The target is a bacterial tail protein.

Target sequence: MATLQDDGRIALAMAMAAQPVHLAWGRGLPAWDAVAEPEPSNATALVDEVGRRLATFVGYVQPDAAGEIELPSGSKYAVVAGPTRWLYVRVVFNFEDADGETIRELGITFGAAPVAGLPAGQRYFTPAQIAEPGRLYTLERVPAFTRNGAVRQTFEYVLPF

Starting minibinder sequence: RTIKTTVLSPELESLEVVNDSFIKAKHDGATAYISVNGDRASLFVEAKDKSKEWGYELLEDGNIFTLYHFDDDGTPLALFKFEIQ

This is the structural model for those sequences.
């Protein structure tokens, strides 16, 4: 019986960190406001993606009760220099991203690439601006919220491997 | 690979190249964490005073990255730069 070793989990985290990481957000379906729709395990895409943003930070963390990162769950982590099996992904959507849209879905993708010829430094992409969609790693369905273009919006995740 | 750094401002309180993939810098009560993954670099800024976390940008020119802070008026200050080789 082969058993996955901790160093193998670290190797997985390193391999994933080497790829572009985006957070996609989407409209979902309005019907979910009345009856919440649980996340499937076999989705390859959001139901109705509005766009995606290249992660602001991708780095390694470890569980640490004194850490500087606290997730909504209450779990705490510290940013560390060396590879660990926990990848911290931070995405800050800018003022203009999806202004006025209603969001019900979030998903992290690895390995996406935009179409050629976009302005250098562009970090937010509509579906039409994506050539390679990558692989959907996580999917989260949330109570609807409407984008307010007067504020940035931050999402944080710790991805265990 | 090697990360080569150049300090650009005396306002930079500290700069540590922890390894070939991680830089830690301090400025004005904030800590900037820079993670290098392949040829990409990404920035996370944390401070006790959350108002001190904004205004930082990591700007790329080829393989050279510069950490800037922009004050409330939009005036840039280049803190340091590094090259990924």
């Amino acid at each position: 019986m082969a058993t996955l070793q901790d160093d193998g989990r670290i190797a997985l985290a390193m391999a994933m960190a080497a790829q572009p990481v985006h957070l996609a957000w989407g409209r979902g379906l309005p019907a979910w406001d009345a009856v919440a729709e649980p996340e499937p395990s076999n989705a390859t895409a959001l139901v109705d993606e509005v766009g995606r943003r290249l992660a602001t930070f991708v780095g390694y963390v470890q569980p640490d009760a004194a850490g500087e990162i606290e997730l909504p769950s209450g779990s705490k982590y510290a940013v560390v220099a060396g590879p660990t099996r926990w990848l911290y992904v931070r995405v800050v959507f800018n003022f203009e991203d999806a202004d006025g849209e209603t969001i019900r879905e979030l998903g992290i993708t690895f390995g996406a690439a935009p179409v050629a010829g976009l302005p250098a430094g562009q970090r937010y992409f509509t579906p039409a601006q994506i050539a390679e969609p990558g692989r959907l790693y996580t999917l989260e369905r949330v109570p609807a919220f409407t984008r307010n273009g007067a504020v940035r919006q931050t999402f944080e995740y710790v991805l265990p491997f | 690979r090697t990360i080569k750094t150049t300090v650009l401002s005396p306002e930079l309180e500290s700069l540590e190249v922890v390894n070939d993939s991680f830089i830690k810098a301090k400025h004005d009560g904030a800590t900037a964490y820079i993670s290098v993954n392949g040829d990409r670099a990404s920035l996370f800024v944390e401070a006790k005073d959350k108002s001190k976390e904004w205004g930082y940008e990591l700007l790329e020119d080829g393989n050279i990255f510069t950490l800037y802070h922009f004050d409330d008026d939009g005036t840039p200050l280049a803190l340091f730069k590094f090259e990924i080789q």

All structures and outcomes here are model predictions, not experimental results.

Problem: How does the starting binder respond to F44Y and E60D?

Solution: The modelled interface deteriorates sharply, leaving no reliable pose. Binder F44, on strand 5, originally rests against target F57, I69, V79, Y88 and R90, while binder E60 makes no lasting contact. Tyrosine's hydroxyl may fit poorly in this largely nonpolar patch.

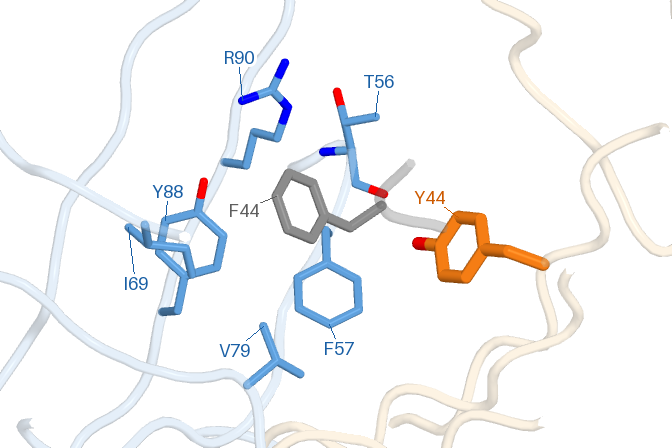
F44Y overlaid on the earlier pose near target F57, Y88 and R90, with the old side chain gray, the new one orange and target residues blue. Each close-up shows one of several predicted models, with close polar atoms joined by dashes; some don't hold up in repeat predictions, and the text doesn't count them.

Problem: What do S35L and F44H do to the starting binder?

Solution: They are predicted to be very harmful, and placement becomes uncertain. Binder S35, on strand 4, touches target F57 and hydrogen-bonds to the target's V58 backbone. Leucine may crowd that spot, while histidine offers less nonpolar surface than phenylalanine.

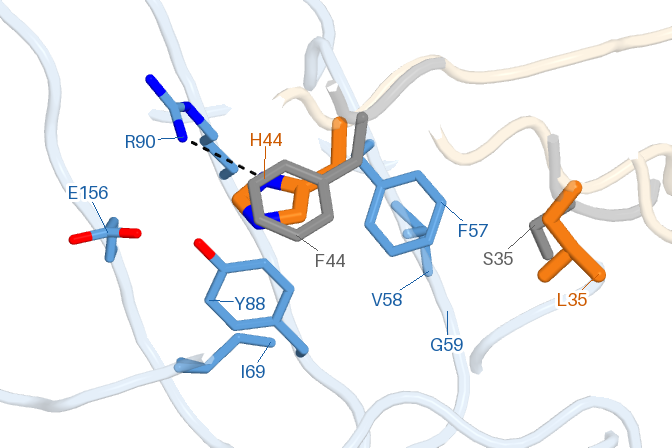
F44H and S35L near target F57, V58, Y88 and R90.

Problem: What about N19L with N37Y?

Solution: A large predicted loss follows, without a dependable pose. These binder asparagines, on strands 2 and 4, hydrogen-bond to the target backbone at A81 and V58 respectively. Leucine's side chain cannot do that, and tyrosine probably reaches too far.

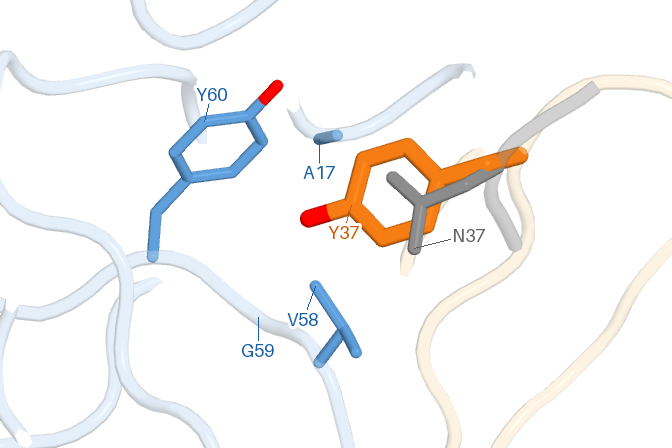
N37Y overlaid on the earlier pose near target A17, V58 and Y60.

Problem: How does the binder fare with Y33F and E46Q?

Solution: The pair is predicted to be severely damaging, with no trustworthy placement. Binder Y33, on strand 4, lies against target F57 and V79 and hydrogen-bonds to target E68, which binder loop residue E46 also touches. Losing the tyrosine hydroxyl is a plausible cause, though neither swap is tested alone.

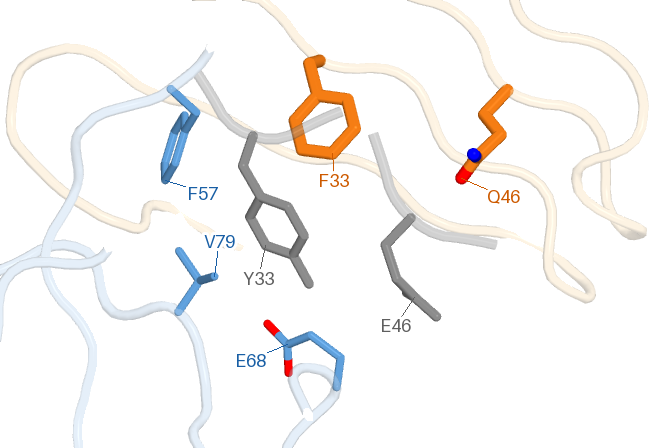
Y33F and E46Q overlaid on the earlier pose near target F57, E68 and V79.

Problem: What follows from F22I and R40S?

Solution: The modelled interface deteriorates greatly, and no convincing pose emerges. Binder F22, on strand 3, covers target V79, V80 and A81. Binder R40, on strand 5, hydrogen-bonds to the backbone of target A18 and Q19. The shorter replacements probably cannot span these surfaces.

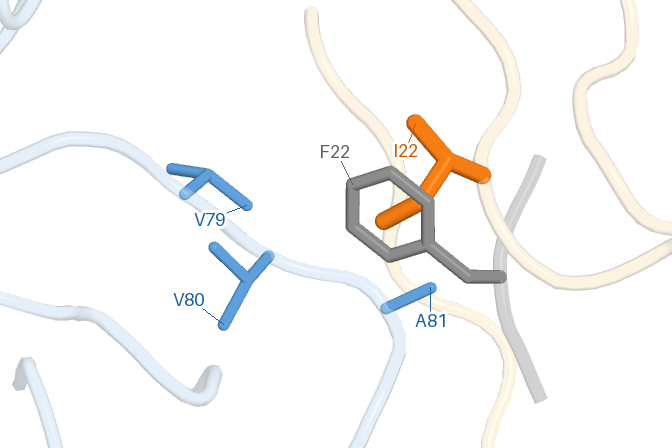
F22I near target V79, V80 and A81.

Problem: What happens with S35A and E46P?

Solution: This is a large predicted gain, and the pair enters the working design, until now the starting sequence. Binder A35 still touches target F57 despite losing serine's hydrogen bond, and P46 retains contact with target E68 without placing another negative charge beside it. In the binder's helix, E53 gains a salt bridge to target R90 and W54 meets target R152, while binder N19 loses its hydrogen bond. Charge relief and a stiffer loop may contribute, but credit cannot be divided.

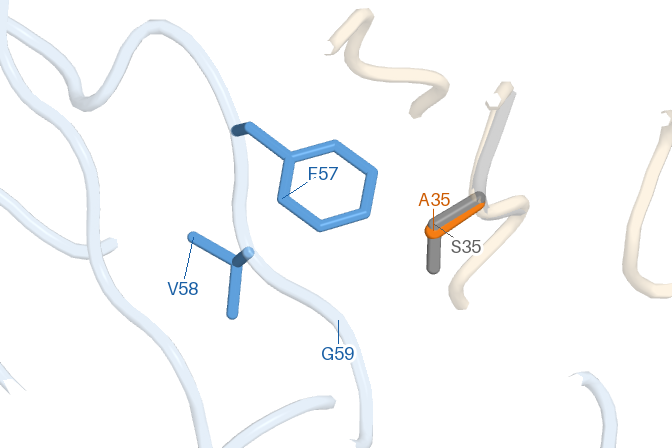
S35A near target F57, V58 and G59.

Problem: What do L43I and E60D bring to the working design?

Solution: They are predicted to be harmless, with no real gain, and are not kept. Binder residue 43, on strand 5, pairs with target T56 backbone to backbone, which isoleucine preserves. Binder N19 regains its bond, while Y33 leaves target F57. Binder D60 remains outside the interface, suggesting that F44Y drove the first design's loss.

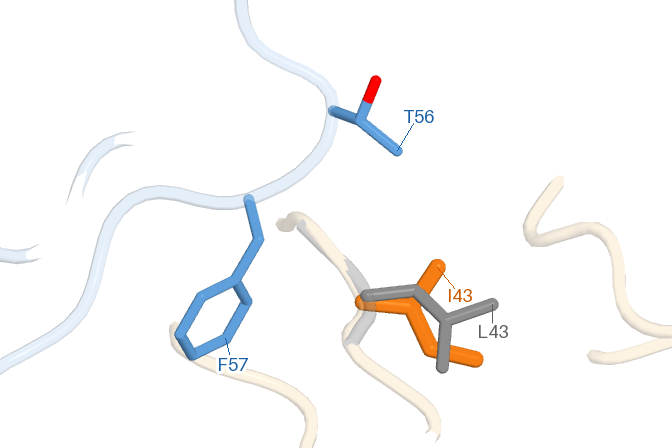
L43I near target T56 and F57.

Problem: And D39N with L43I?

Solution: Both are predicted to be tolerated, leaving the working design unchanged. Binder loop position 39 has no stable target contact, charged or neutral. Binder I43 again pairs with target T56, and N19's bond returns.

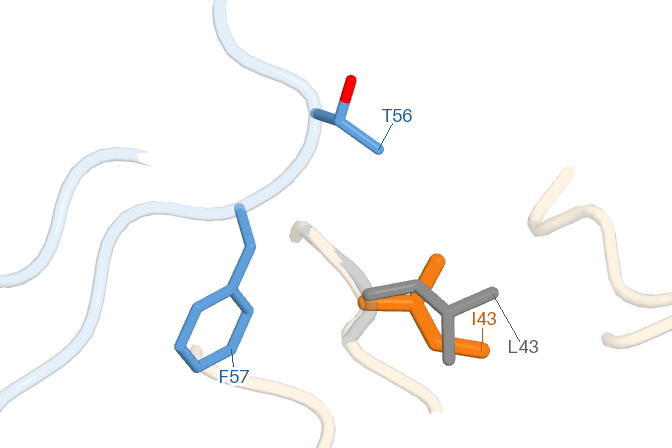
L43I beside target T56 and F57.

Problem: How do L43A and F44R affect the working design?

Solution: They are predicted to be highly damaging. Binder A43 keeps the backbone pairing, but R44 gives up target I69 and V79 and brings positive charge near target R90. A new hydrogen bond to target Y88 apparently cannot compensate.

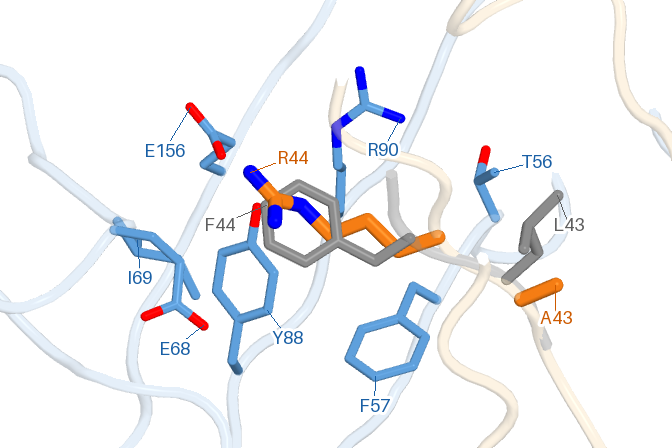
F44R and L43A near target T56, I69, Y88 and R90.

Problem: What comes of P46I and K50E?

Solution: The result is a predicted loss. Binder I46 still touches target E68, and changing binder helix residue K50 removes a like charge near target R90. However, binder E53 loses its salt bridge to that arginine. Losing proline's rigidity or altering the helix's charge could be responsible.

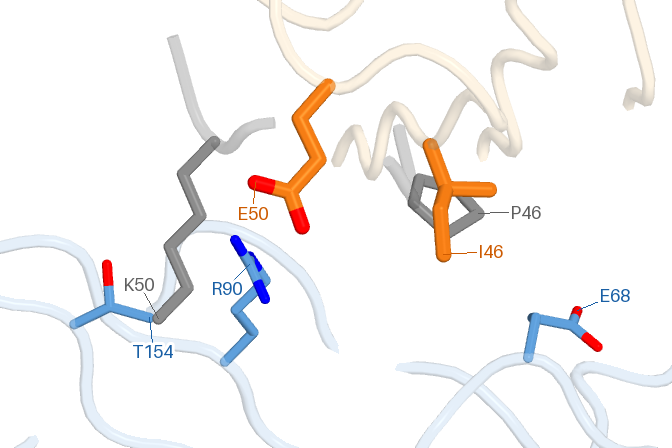
P46I and K50E near target E68, R90 and T154.

Problem: What is the effect of R40K with L43V?

Solution: The modelled interface deteriorates. In the working design, binder R40 hydrogen-bonds to the backbone of target A17, A18 and Q19, whereas lysine only grazes that area. Binder V43 also loses the pairing with target T56.

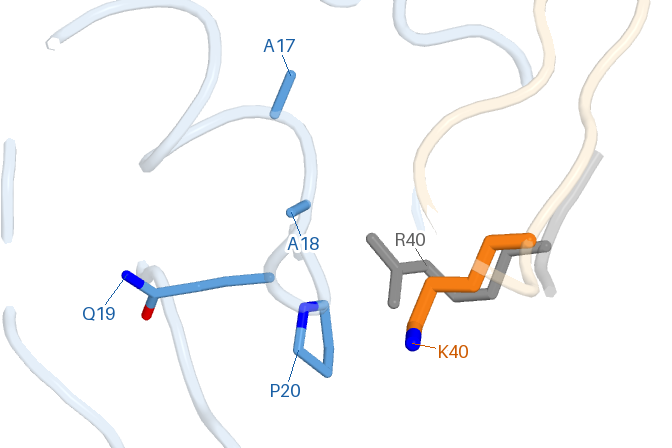
R40K near target A17, A18, Q19 and P20.

Problem: Where do L43I and F44I lead?

Solution: They bring a large predicted loss. The binder shifts, I44 retains only target Y88, and I43 bonds to target R90 instead of T56. Since L43I is tolerated elsewhere, losing the broad aromatic ring is the likely cause.

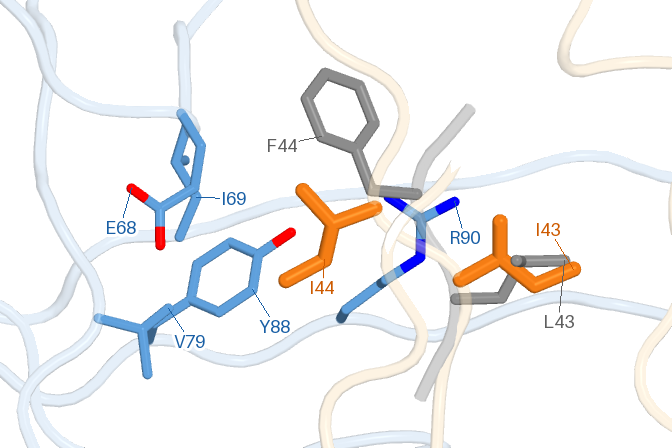
F44I and L43I near target I69, V79, Y88 and R90, with the old binder overlaid on the new pose.

Problem: How about S21A with R40K?

Solution: This design is predicted to be harmful. Binder loop residue 21 gives up only a glancing contact with target A81, but K40 holds no lasting contact at all. Both lysine designs suggest that arginine's branched, hydrogen-bonding tip suits this stretch of target backbone better.

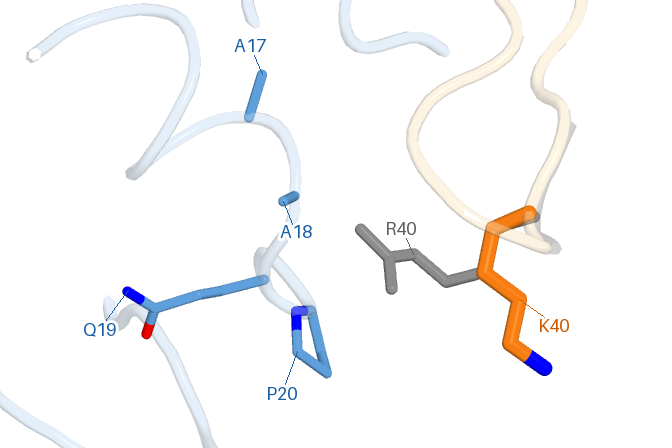
R40K beside target A17, A18, Q19 and P20.

Problem: What do A35N and T75S change?

Solution: The modelled interface deteriorates markedly. Binder N35 adds contact with target G59 and hydrogen-bonds to the target's V58 backbone, but binder N37 loses its own bond there, suggesting competition. Binder position 75, on strand 8, stays clear of the target.

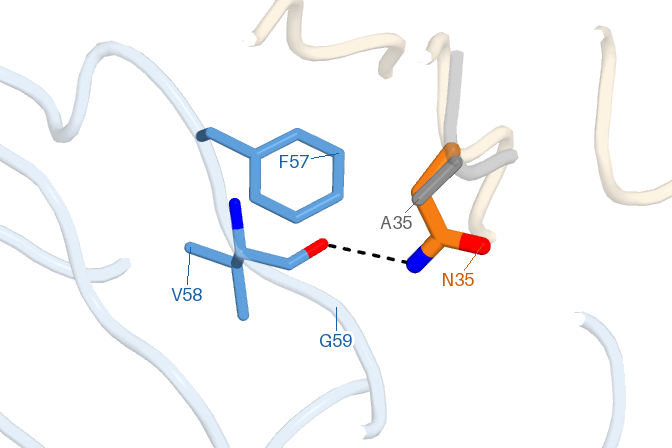
A35N near target F57, V58 and G59.

Problem: What results from G38A and L43I?

Solution: The pair is predicted to be advantageous and joins the working design. Binder loop residue A38 places a methyl against target A18, where glycine had no stable contact. Binder I43 keeps its pairing and N19's bond returns, but both also occur in designs that gain nothing, so G38A probably supplies the benefit.

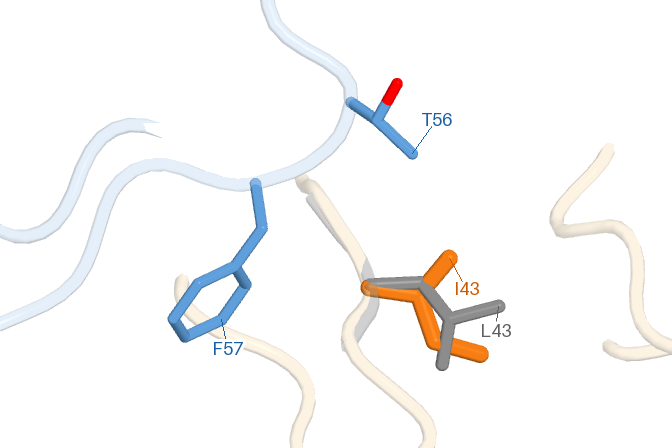
L43I next to target T56 and F57.

Problem: How does the updated working design take Y33E and A35Y?

Solution: These swaps are predicted to be very harmful. Binder E33 loses tyrosine's contacts with target F57, E68 and V79, and E68 may repel it. Bulky Y35 reaches target V79, but the pose moves and binder V18 and N19 leave target A81.

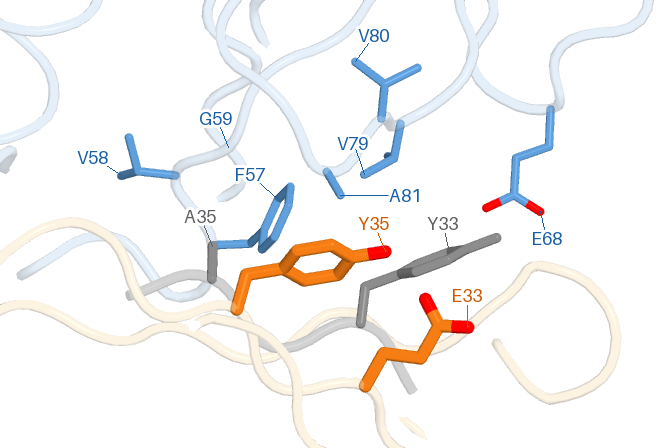
A35Y and Y33E near target F57, E68, V79 and A81.

Problem: What happens with A35M and F44G?

Solution: A large predicted loss results. Binder M35 extends along target F57 through Y60, and K50 gains a salt bridge to target E156, but G44 merely brushes target F57. The extra contacts apparently cannot replace the ring.

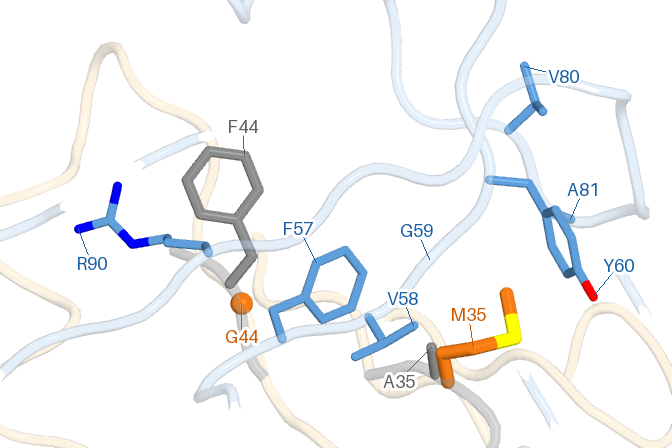
A35M and F44G near target F57, Y60 and R90.

Problem: How do F22D and N37F play out?

Solution: They are predicted to be severely damaging, leaving no reliable pose. Aspartate replaces the binder ring covering target V79 to A81 with a charge. Phenylalanine removes binder N37's hydrogen bond to target V58 and may crowd target A17.

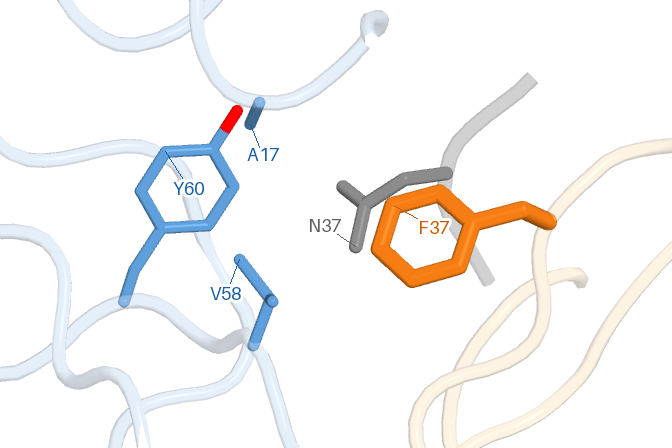
N37F near target A17, V58 and Y60.

The best design overall carries S35A, G38A, L43I and E46P, a large predicted gain over the start with a confidently modelled interface.

Its sequence: RTIKTTVLSPELESLEVVNDSFIKAKHDGATAYIAVNADRASIFVPAKDKSKEWGYELLEDGNIFTLYHFDDDGTPLALFKFEIQ

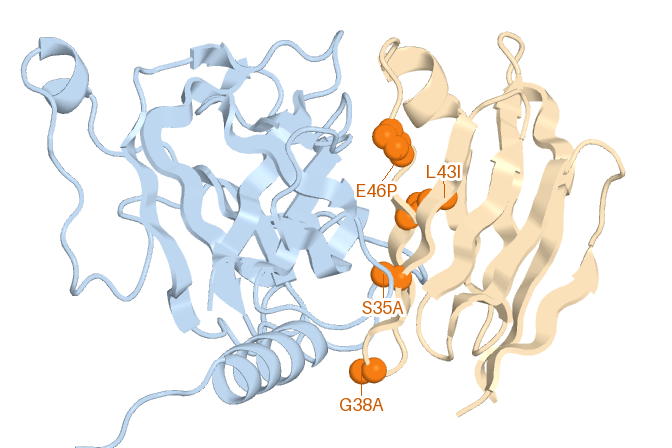
The final complex, with the target pale blue, the binder pale orange and changed side chains as orange spheres.

For this target, the predictions favor an aromatic core on the binder: F44 against target F57, I69, V79, Y88 and R90, F22 over target V79 to A81, and Y33 bonding to target E68. Around it, they favor hydrogen bonds to the target backbone from binder N37, R40, S42 and the main chain of residue 43, where leucine or isoleucine serves. Small alanines suit binder positions 35 and 38, and proline suits 46, with E53 and W54 meeting target R90 and R152.

They disfavor replacing binder F44, placing anything larger than serine at 35, aromatics at 37, shorter side chains at 40, and acids at 22 or 33. Because every design pairs its swaps, these individual preferences remain inferences.